The target is a PRC-barrel domain-containing protein from unclassified Theionarchaea.

Target sequence: MKAKELMGRKVYDKDAIEIGKVSDLEIDVSSFTIQKIYIKSGMMSGHHVTPQDVDRIGDSLILKIAKGELKT

Starting antibody Fv, numbered sequentially along each chain: VH: EVQLVESGGGLIQPGGSLRLSCAASGLILSDYAISWVRQAPGKGLEWVSVLTDLGSADYAGSVKGRFTISRDNSKNTLYLQMNSLRAEDTAVYYCARISLEHGMDVWGQGTTVTVSS VL: DIQMTQSPSSLSASVGDRVTITCRASQSISKKLNWYQQKPGKAPKLLIYAASSLQSGVPSRFSGSGSGTDFTLTISSLQPEDFATYYCQQDYRFPRITFGPGTKVDIK

Modelled complex:
């Protein structure tokens, strides 16, 4: 999957609660690994998760964790 | 006690319109993803539509463009607007809460829609 | 969309029998499979979620297993109240979920 294809995908938590859409990826350039996945919901809110927080990727990103466990 | 109650079913001619309601008590609908699921007489369960807590909607291909899911938060009620009804839309329509960790654990009793000349 | 199939489409069994119902997904859905029981004129009732987790209040004679594409619902000793139709359902591709066609369990 190309990183560009991940952008704008809807993100749901483990309870089908909509978090937002993937807005950016934070990459460690020394290892070429994804460190954070940024998620935006509207103009004023943002969250991030790590790859370990992701349960699966399909048409949407599904998290292993609940919305209340998210980092801003 | 958590409850979902569907209403608005009835007999309608092909090409007609009907709006179903799903009223919730004991839960706030805007905190959950809620789905419509239908069952034609003597047939299996068919997913129809889902509305997320943020108001994003998705539809089965068989109803896309004809059905619209929506919610009125002040009334704690989910709706299914059904336009251009066809005989194959005849079914019992259920609303149900979705959790990806715990499945569809709360269902209404259903409301019956009959599309017949 | 992910297609779900169930086998058998119907079966007849006696009280006390061990009953096994299978569900197959057209692609891997990991363990994202739920099982529902439905009696005539009633709404479906969740039995099993996440392939093998028993819903609260469901008797321990019900069990689920499987991962990937092949899943099984087992009733270890069929009771009179278990005569119903059983549906599998995937939520792997939420928001687009799909149900299996159902397996009817009748009294012999």
């Amino acid at each position: 999957m190309k990183a560009k294809e991940l952008m704008g995908r809807k993100v749901y938590d483990k309870d089908a609660i909509e978090i937002g859409k993937v807005s950016d990826l934070e990459i460690d350039v020394s290892s070429f690994t994804i460190q954070k996945i940024y998620i935006k919901s509207g103009m004023m809110s943002g969250h991030h998760v790590t790859p370990q927080d992701v349960d699966r990727i399909g048409d949407s990103l599904i998290l292993k964790i609940a919305k209340g466990e998210l980092k801003t | 006690e958590v409850q979902l109650v569907e209403s608005g079913g009835g007999l309608i001619q092909p090409g007609g319109s009907l709006r179903l309601s799903c009223a919730a008590s004991g839960l706030i609908l805007s905190d959950y993803a809620i789905s419509w699921v239908r069952q034609a007489p003597g047939k299996g369960l068919e997913w129809v539509s889902v509305l997320t807590d943020l108001g994003s909607a998705d539809y089965a291909g068989s109803v896309k463009g004809r059905f619209t899911i929506s919610r009125d938060n002040s009334k704690n009620t989910l709706y299914l607007q059904m336009n251009s009804l066809r005989a194959e839309d005849t079914a019992v329509y259920y609303c149900a809460r979705i959790s990806l960790e715990h499945g569809m654990d709360v269902w209404g009793q259903g409301t019956t829609v009959t599309v017949s000349s | 969309d992910i297609q779900m199939t169930q086998s058998p489409s119907s079966l007849s069994a006696s009280v006390g029998d061990r009953v096994t119902i299978t569900c197959r997904a057209s692609q891997s859905i990991s363990k994202k499979l739920n099982w529902y029981q439905q009696k005539p004129g009633k709404a479906p009732k969740l039995l099993i979620y996440a392939a093998s987790s028993l819903q609260s209040g469901v008797p321990s004679r019900f069990s689920g297993s499987g991962s990937g594409t092949d899943f099984t619902l087992t009733i270890s000793s069929l009771q009179p109240e278990d005569f119903a139709t059983y549906y599998c359902q995937q939520d792997y591709r939420f928001p687009r979920i799909t149900f299996g066609p159902g397996t009817k369990v009748d009294i012999k």

All structures and binding changes here come from a computational model judging predicted interfaces, not from measurements.

## Mutant 1: two serines and a proline

Heavy S56P and S99K with light P95I are predicted to be damaging. In the parent, heavy Ser56 hydrogen-bonds to target Lys10 and Glu18, and heavy Ser99 to target Asp15, while light Pro95 only grazes the surface. Losing both hydroxyls may be the cost, but the mutant cannot be placed reliably, so its contacts are unknown.

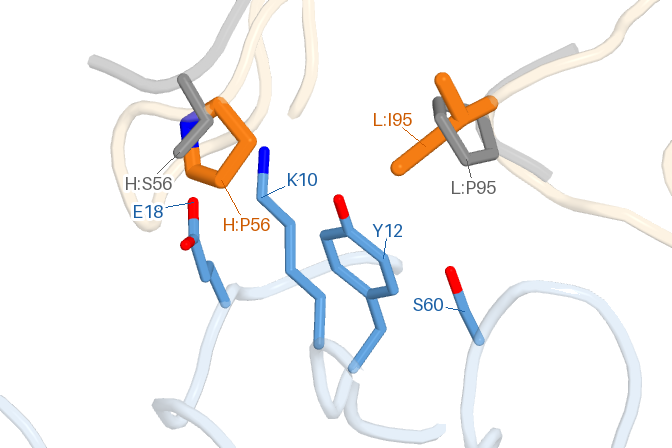
Heavy S56P and light P95I on the parent's pose, with old side chains gray, new ones orange, and target Lys10, Tyr12, Glu18 and Ser60 blue. Here and below, any dashes link polar atoms that lie close in one sampled model; the text follows the consensus of the predictions, so the two can differ.

## Mutant 2: CDR-H1 and CDR-L3

With heavy D31N and Y32F plus light Y92R, the antibody is less likely to bind, by the model. Both heavy positions only brush target Ile17, whereas light Tyr92 lies against target Arg56 and hydrogen-bonds to it through the backbone. The new pose is uncertain, but an arginine there could repel Arg56.

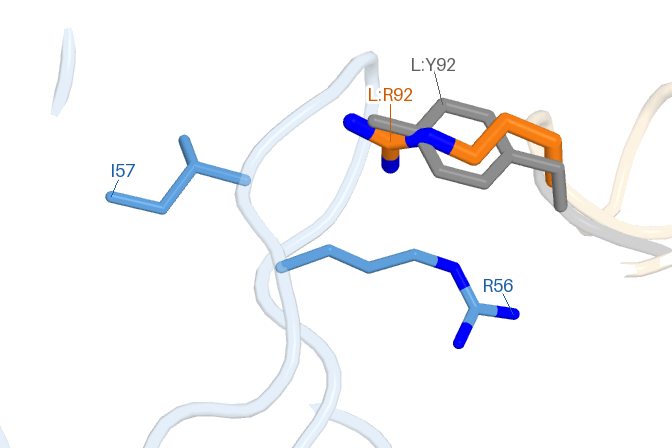
Light Y92R beside target Arg56 and Ile57.

## Mutant 3: all three heavy loops

The combination of heavy D31Q, D53W and L100F is inferior by the score. Heavy Asp53 normally hydrogen-bonds to the backbone of target Glu18, and heavy Leu100 nestles against target Ala16 and Ile62. Large rings may fit these spots poorly, though no dependable pose confirms it.

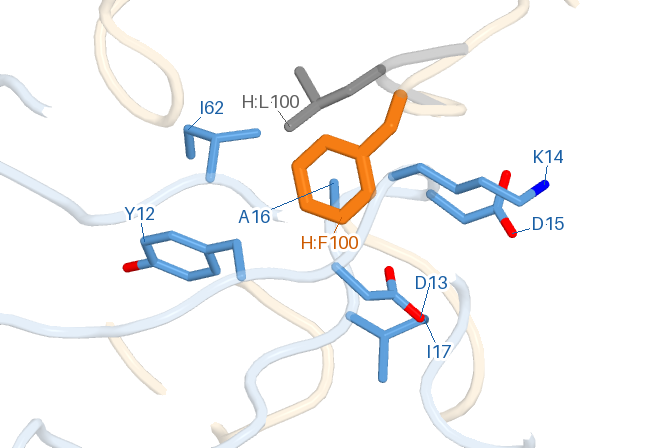
Heavy L100F on the parent's pose, near target Lys14, Ala16 and Ile62.

## Mutant 4: three loops, two chains

Heavy L100K, light K32R and light F94I are predicted to be harmful, and leave the binding geometry unresolved. The parent's light Lys32 forms a salt bridge with target Asp55, and light Phe94 rests on target Tyr12 and Ala16. Arginine keeps the charge, so suspicion falls more on the altered hydrophobic contacts of Phe94 and heavy Leu100.

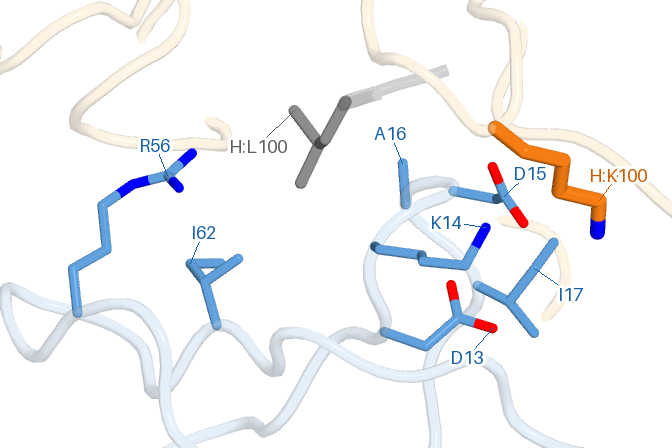
Heavy L100K on the parent's pose, near target Lys14, Arg56 and Ile62.

## Mutant 5: within CDR-H3

Pairing heavy I98L with L100K gives a mutant that is inferior by the score. Heavy Ile98 only skims target Asp15 and Ala16, and leucine is a mild substitute. Without a firm pose, the likelier explanation is that lysine brings charge to the nonpolar patch at target Ala16 and Ile62.

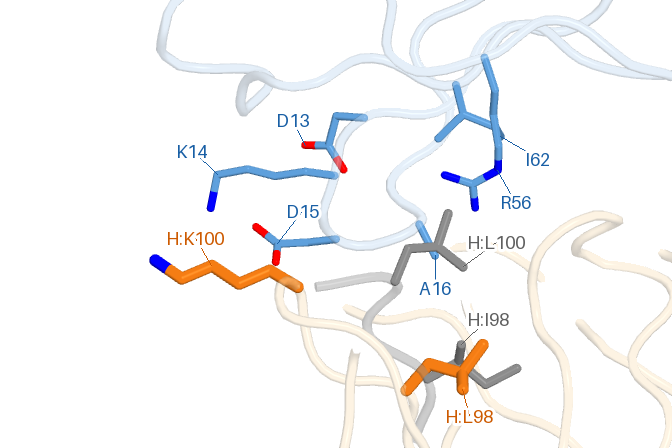
Heavy I98L and L100K on the parent's pose, near target Asp15, Ala16 and Ile62.

## Mutant 6: CDR-H1 and CDR-H3

Heavy I28T, D31N and H102T are predicted to be tolerated, leaving the design about level with the parent. There, heavy Ile28 and His102 make no lasting contact and heavy Asp31 hardly reaches the target, so there may be little to lose. The mutant's own pose is uncertain, and the parent is kept.

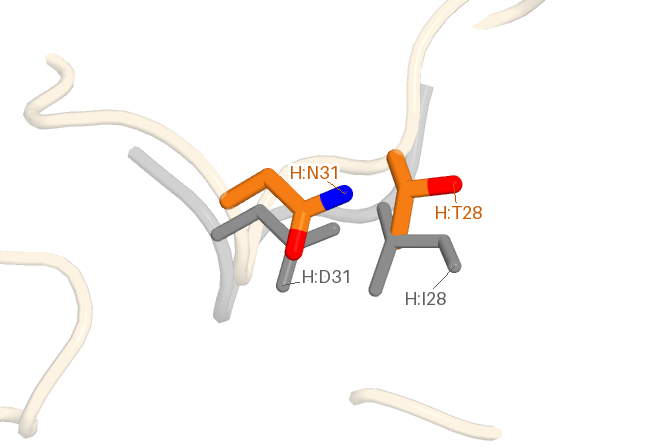
Heavy I28T and D31N, with no target residue close enough to draw.

## Mutant 7: CDR-H1 and CDR-H2

Heavy Y32N and L54F make binding less likely, by the model. Heavy Tyr32 is peripheral, but heavy Leu54 leans on target Glu18. A rigid ring might disturb the hydrogen bonds around that glutamate, although the new contacts cannot be assigned.

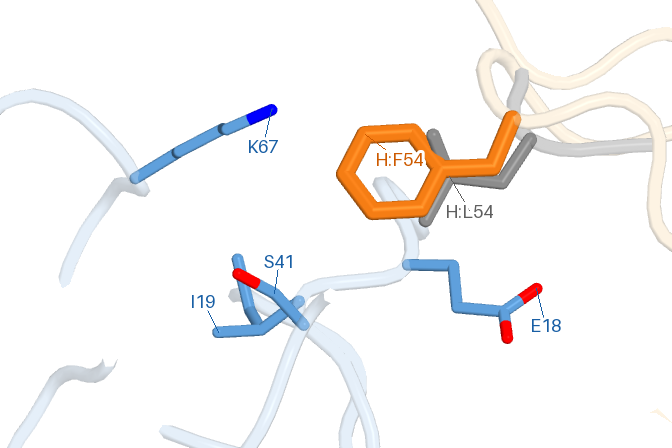
Heavy L54F with target Glu18, Ile19, Ser41 and Lys67.

## Mutant 8: changing charge and polarity

Heavy S56E and L100Q, together with light K32L, are predicted to be damaging. No clear pose emerges, but the parent suggests several costs. Glutamate puts negative charge beside target Glu18, glutamine makes a hydrophobic contact polar, and leucine cannot form a salt bridge with target Asp55.

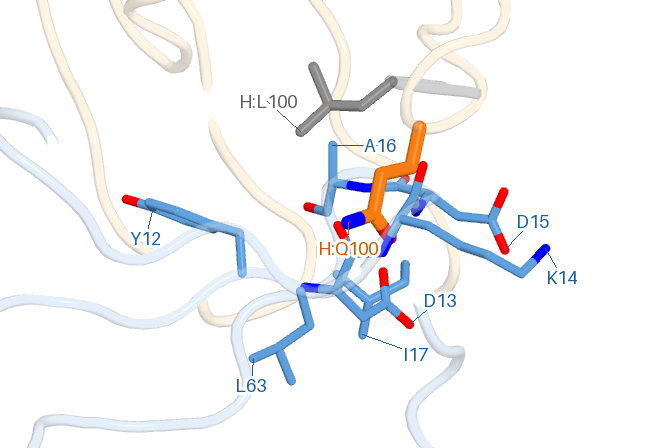
Heavy L100Q on the parent's pose, near target Lys14, Asp15 and Ala16.

## Mutant 9: methionines and a leucine

The mutant carrying heavy D53M, S56L and L100M is inferior by the score. Nonpolar side chains at heavy 53 and 56 cannot hydrogen-bond to target Glu18 or Lys10. That is a plausible cause, though the pose is unsettled and L100M may contribute.

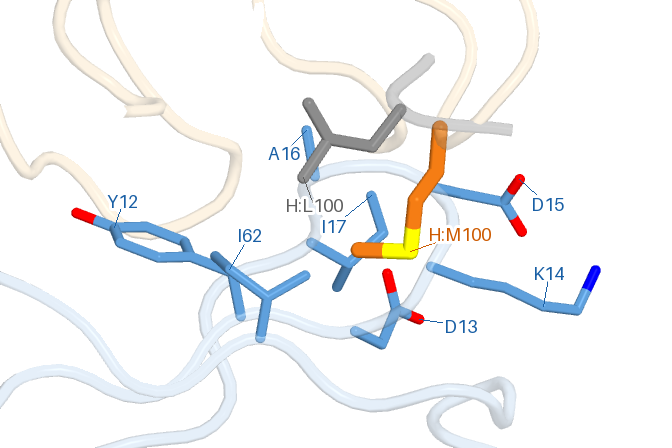
Heavy L100M on the parent's pose, near target Lys14, Ala16 and Ile62.

## Mutant 10: three hydroxyl positions

Heavy S56T and S99L with light Y92L are predicted to be harmful. Threonine keeps a hydroxyl, but the leucines remove a hydrogen-bond partner for target Asp15 and the ring beside target Arg56. Either loss could matter, and the model offers no trustworthy structure to inspect.

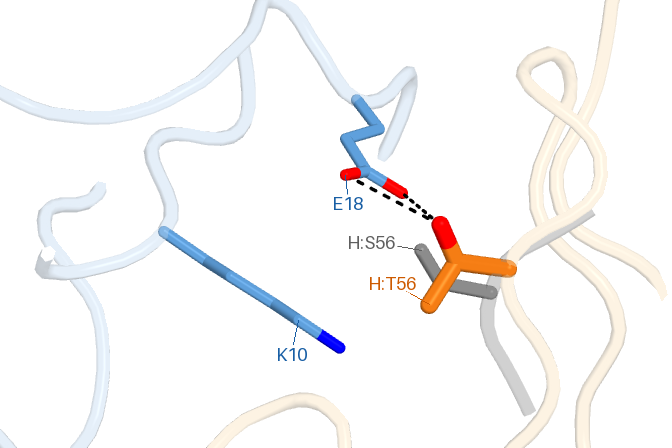
Heavy S56T with target Lys10 and Glu18.

## Mutant 11: along CDR-L3

Light Y92Q, R93K and F94H leave the antibody less likely to bind, by the model. Lysine could preserve light Arg93's salt bridge with target Asp59. The more polar replacements for the flanking aromatics may cover target Arg56, Tyr12 and Ala16 less well, though their placement is uncertain.

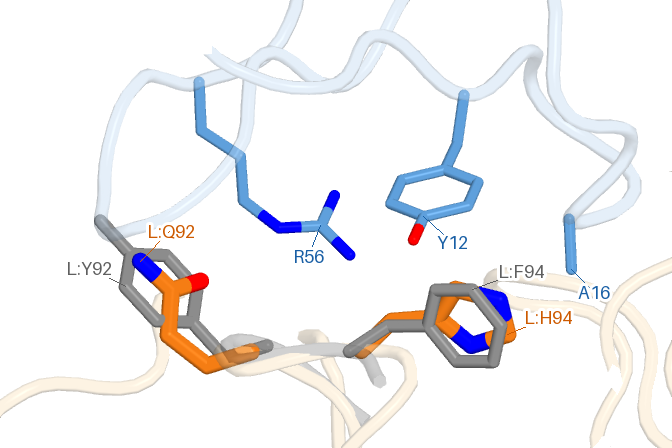
Light Y92Q and F94H on the parent's pose, near target Tyr12, Ala16 and Arg56.

## Mutant 12: two leucines

Together, heavy L54K and L100D are predicted to be damaging. Lysine might seem a natural partner for target Glu18, but no reliable pose shows that pairing. Aspartate probably suits target Ala16 and Ile62 poorly, and could be repelled by nearby target Asp15.

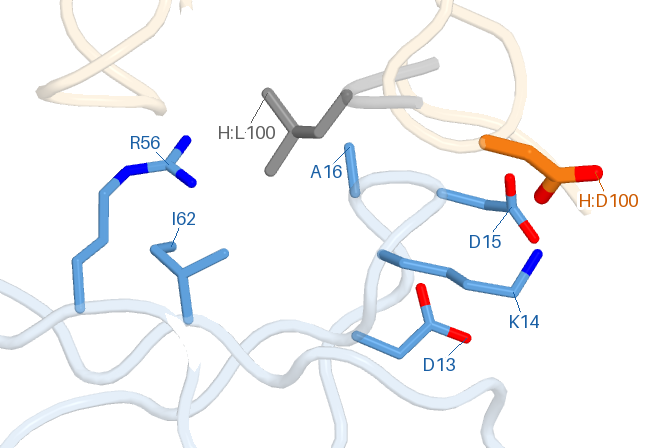
Heavy L100D on the parent's pose, near target Asp15, Ala16 and Ile62.

## Mutant 13: two aspartates

Heavy D53N with light D91S is predicted to be highly advantageous, and this mutant becomes the parent. Heavy Asn53 keeps the contact with target Ile17 and the hydrogen bond to the Glu18 backbone, and now rests against Glu18 without a like charge. Light Ser91 retains the backbone hydrogen bond to target Arg56.

Elsewhere, heavy His102 gains a hydrogen bond to target Asp15, while heavy Glu101 loses both its salt bridge with target Lys14 and its close approach to Asp15. Less repulsion from an acidic surface probably explains the gain, but neither mutation is tested alone.

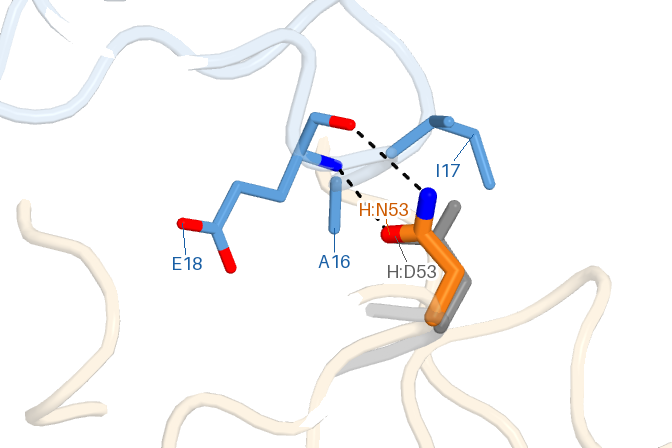
Heavy D53N with target Ala16, Ile17 and Glu18.

## Mutant 14: a serine and two tyrosines

Heavy T52S and H102Y plus light K32Y are inferior to the new parent by the score. Heavy Ser52 holds target Glu18 as threonine did. Heavy Tyr102 trades the bond to target Asp15 for one to the Asp13 backbone, and covers target Lys14, Asp15, Ala16 and Ile62. Light Tyr32 replaces a salt bridge with hydrogen bonds to target Asp55 and Arg56.

Heavy Asp58 also gains a salt bridge with target Lys10. However, hydrogen bonds disappear between heavy Ser56 and target Glu18, and between the backbones of heavy Leu100 and target Lys14. These mixed changes do not clearly explain the result.

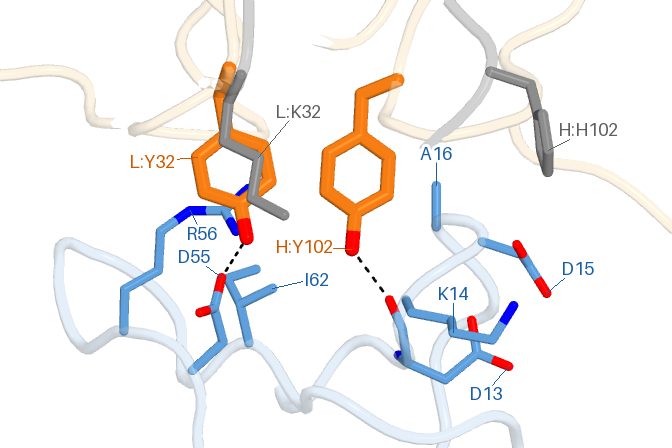
Heavy H102Y and light K32Y near target Asp13, Asp55, Arg56 and Ile62, with the parent overlaid on the new pose.

## Mutant 15: CDR-H2 and CDR-H3

With heavy N53A, S99A and E101Y, binding is far less likely, by the model. The alanines remove polar side chains that face target Glu18 and Asp15, while tyrosine adds bulk beside target Lys14. Lost hydrogen bonds may contribute, but the complex is too uncertain to say more.

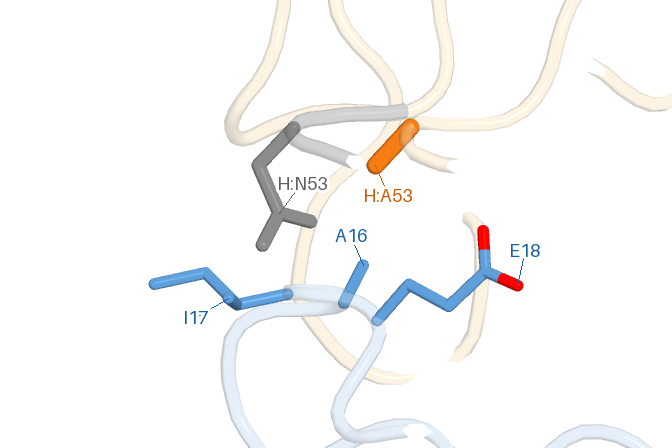
Heavy N53A with target Ala16, Ile17 and Glu18.

## Mutant 16: a glycine and two tyrosines

Heavy S99G and H102Y plus light K32Y are superior by the score and are carried forward. Heavy Gly99 gives up the hydrogen bond to target Asp15, but heavy Glu101 gains a backbone bond there, despite bringing like charges close. Heavy Tyr102 again binds the target's Asp13 backbone, and takes over target Ala16 and Ile62 from heavy Leu100. Light Tyr32 hydrogen-bonds to target Asp55 and meets Arg56 without lysine's positive charge.

Mutant 14 has the same tyrosines, so the difference lies in adding S99G, omitting T52S, or both. Glycine may let CDR-H3 adjust around its new ring.

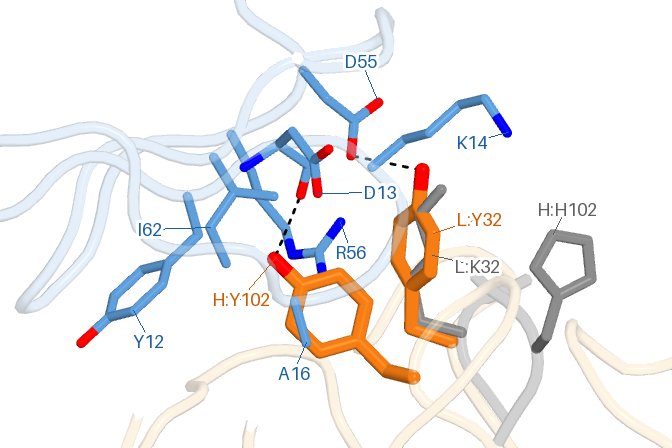
Heavy H102Y and light K32Y near target Asp13, Ala16, Asp55 and Arg56, with the parent overlaid on the new pose.

## Mutant 17: serine, histidine and proline

Heavy T52S with light Y32H and R96P is predicted to be helpful, and all three are kept. Light His32 hydrogen-bonds to both target Asp55 and Arg56, and heavy Ser52 keeps target Glu18 while leaving Tyr12. Light Pro96 makes no lasting contact where arginine grazed target Asp59.

Heavy Asp58 gains a salt bridge with target Lys10, as in the other T52S mutant, and light Arg93 exchanges its bridge to target Asp59 for contact with Gly58. The added polar contacts may explain the gain, but no single mutation can take the credit.

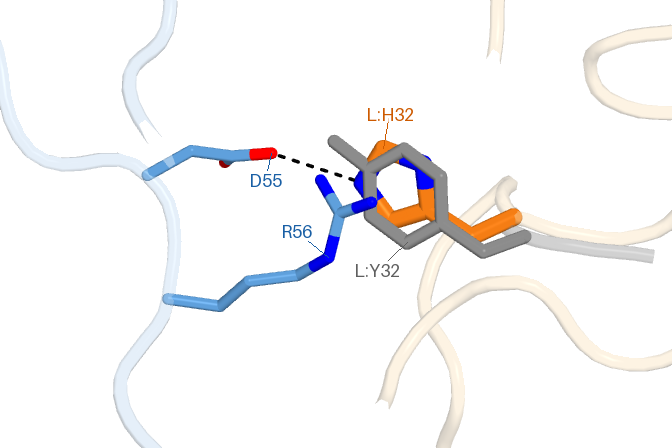
Light Y32H with target Asp55 and Arg56.

## What this target wants

Mutant 17 is the best design overall, far more likely to bind than the start, by the model. It carries heavy T52S, D53N, S99G and H102Y and light K32H, D91S and R96P, and its interface is predicted with confidence.

Final sequence: VH: EVQLVESGGGLIQPGGSLRLSCAASGLILSDYAISWVRQAPGKGLEWVSVLSNLGSADYAGSVKGRFTISRDNSKNTLYLQMNSLRAEDTAVYYCARIGLEYGMDVWGQGTTVTVSS VL: DIQMTQSPSSLSASVGDRVTITCRASQSISKHLNWYQQKPGKAPKLLIYAASSLQSGVPSRFSGSGSGTDFTLTISSLQPEDFATYYCQQSYRFPPITFGPGTKVDIK

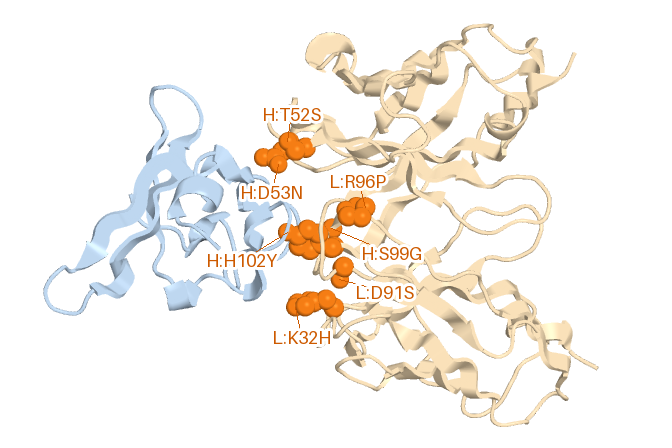
The final complex, with the target pale blue, the binder pale orange and side chains that differ from the start as orange spheres.

Around target Glu18 and Lys10, the predictions favor small, neutral hydrogen-bonding residues at heavy 52, 53 and 56, with leucine at heavy 54 and aspartate at heavy 58 facing the lysine. Over the target's Asp13 to Ala16 loop and Ile62, they favor tyrosine at heavy 102 when accompanied by glycine at heavy 99.

In the light chain, they favor a polar ring at 32 that can hydrogen-bond to both target Asp55 and Arg56, a neutral serine at 91, and aromatics at 92 and 94 against target Arg56 and Tyr12.

They argue against acids beside target Glu18, bulky replacements in CDR-H2 and more polar substitutes for the CDR-L3 aromatics. Every mutant replacing heavy Leu100 is also inferior by the score, though all precede Tyr102 taking over its contacts. Because the mutations always come in groups, these preferences are best read as support for combinations.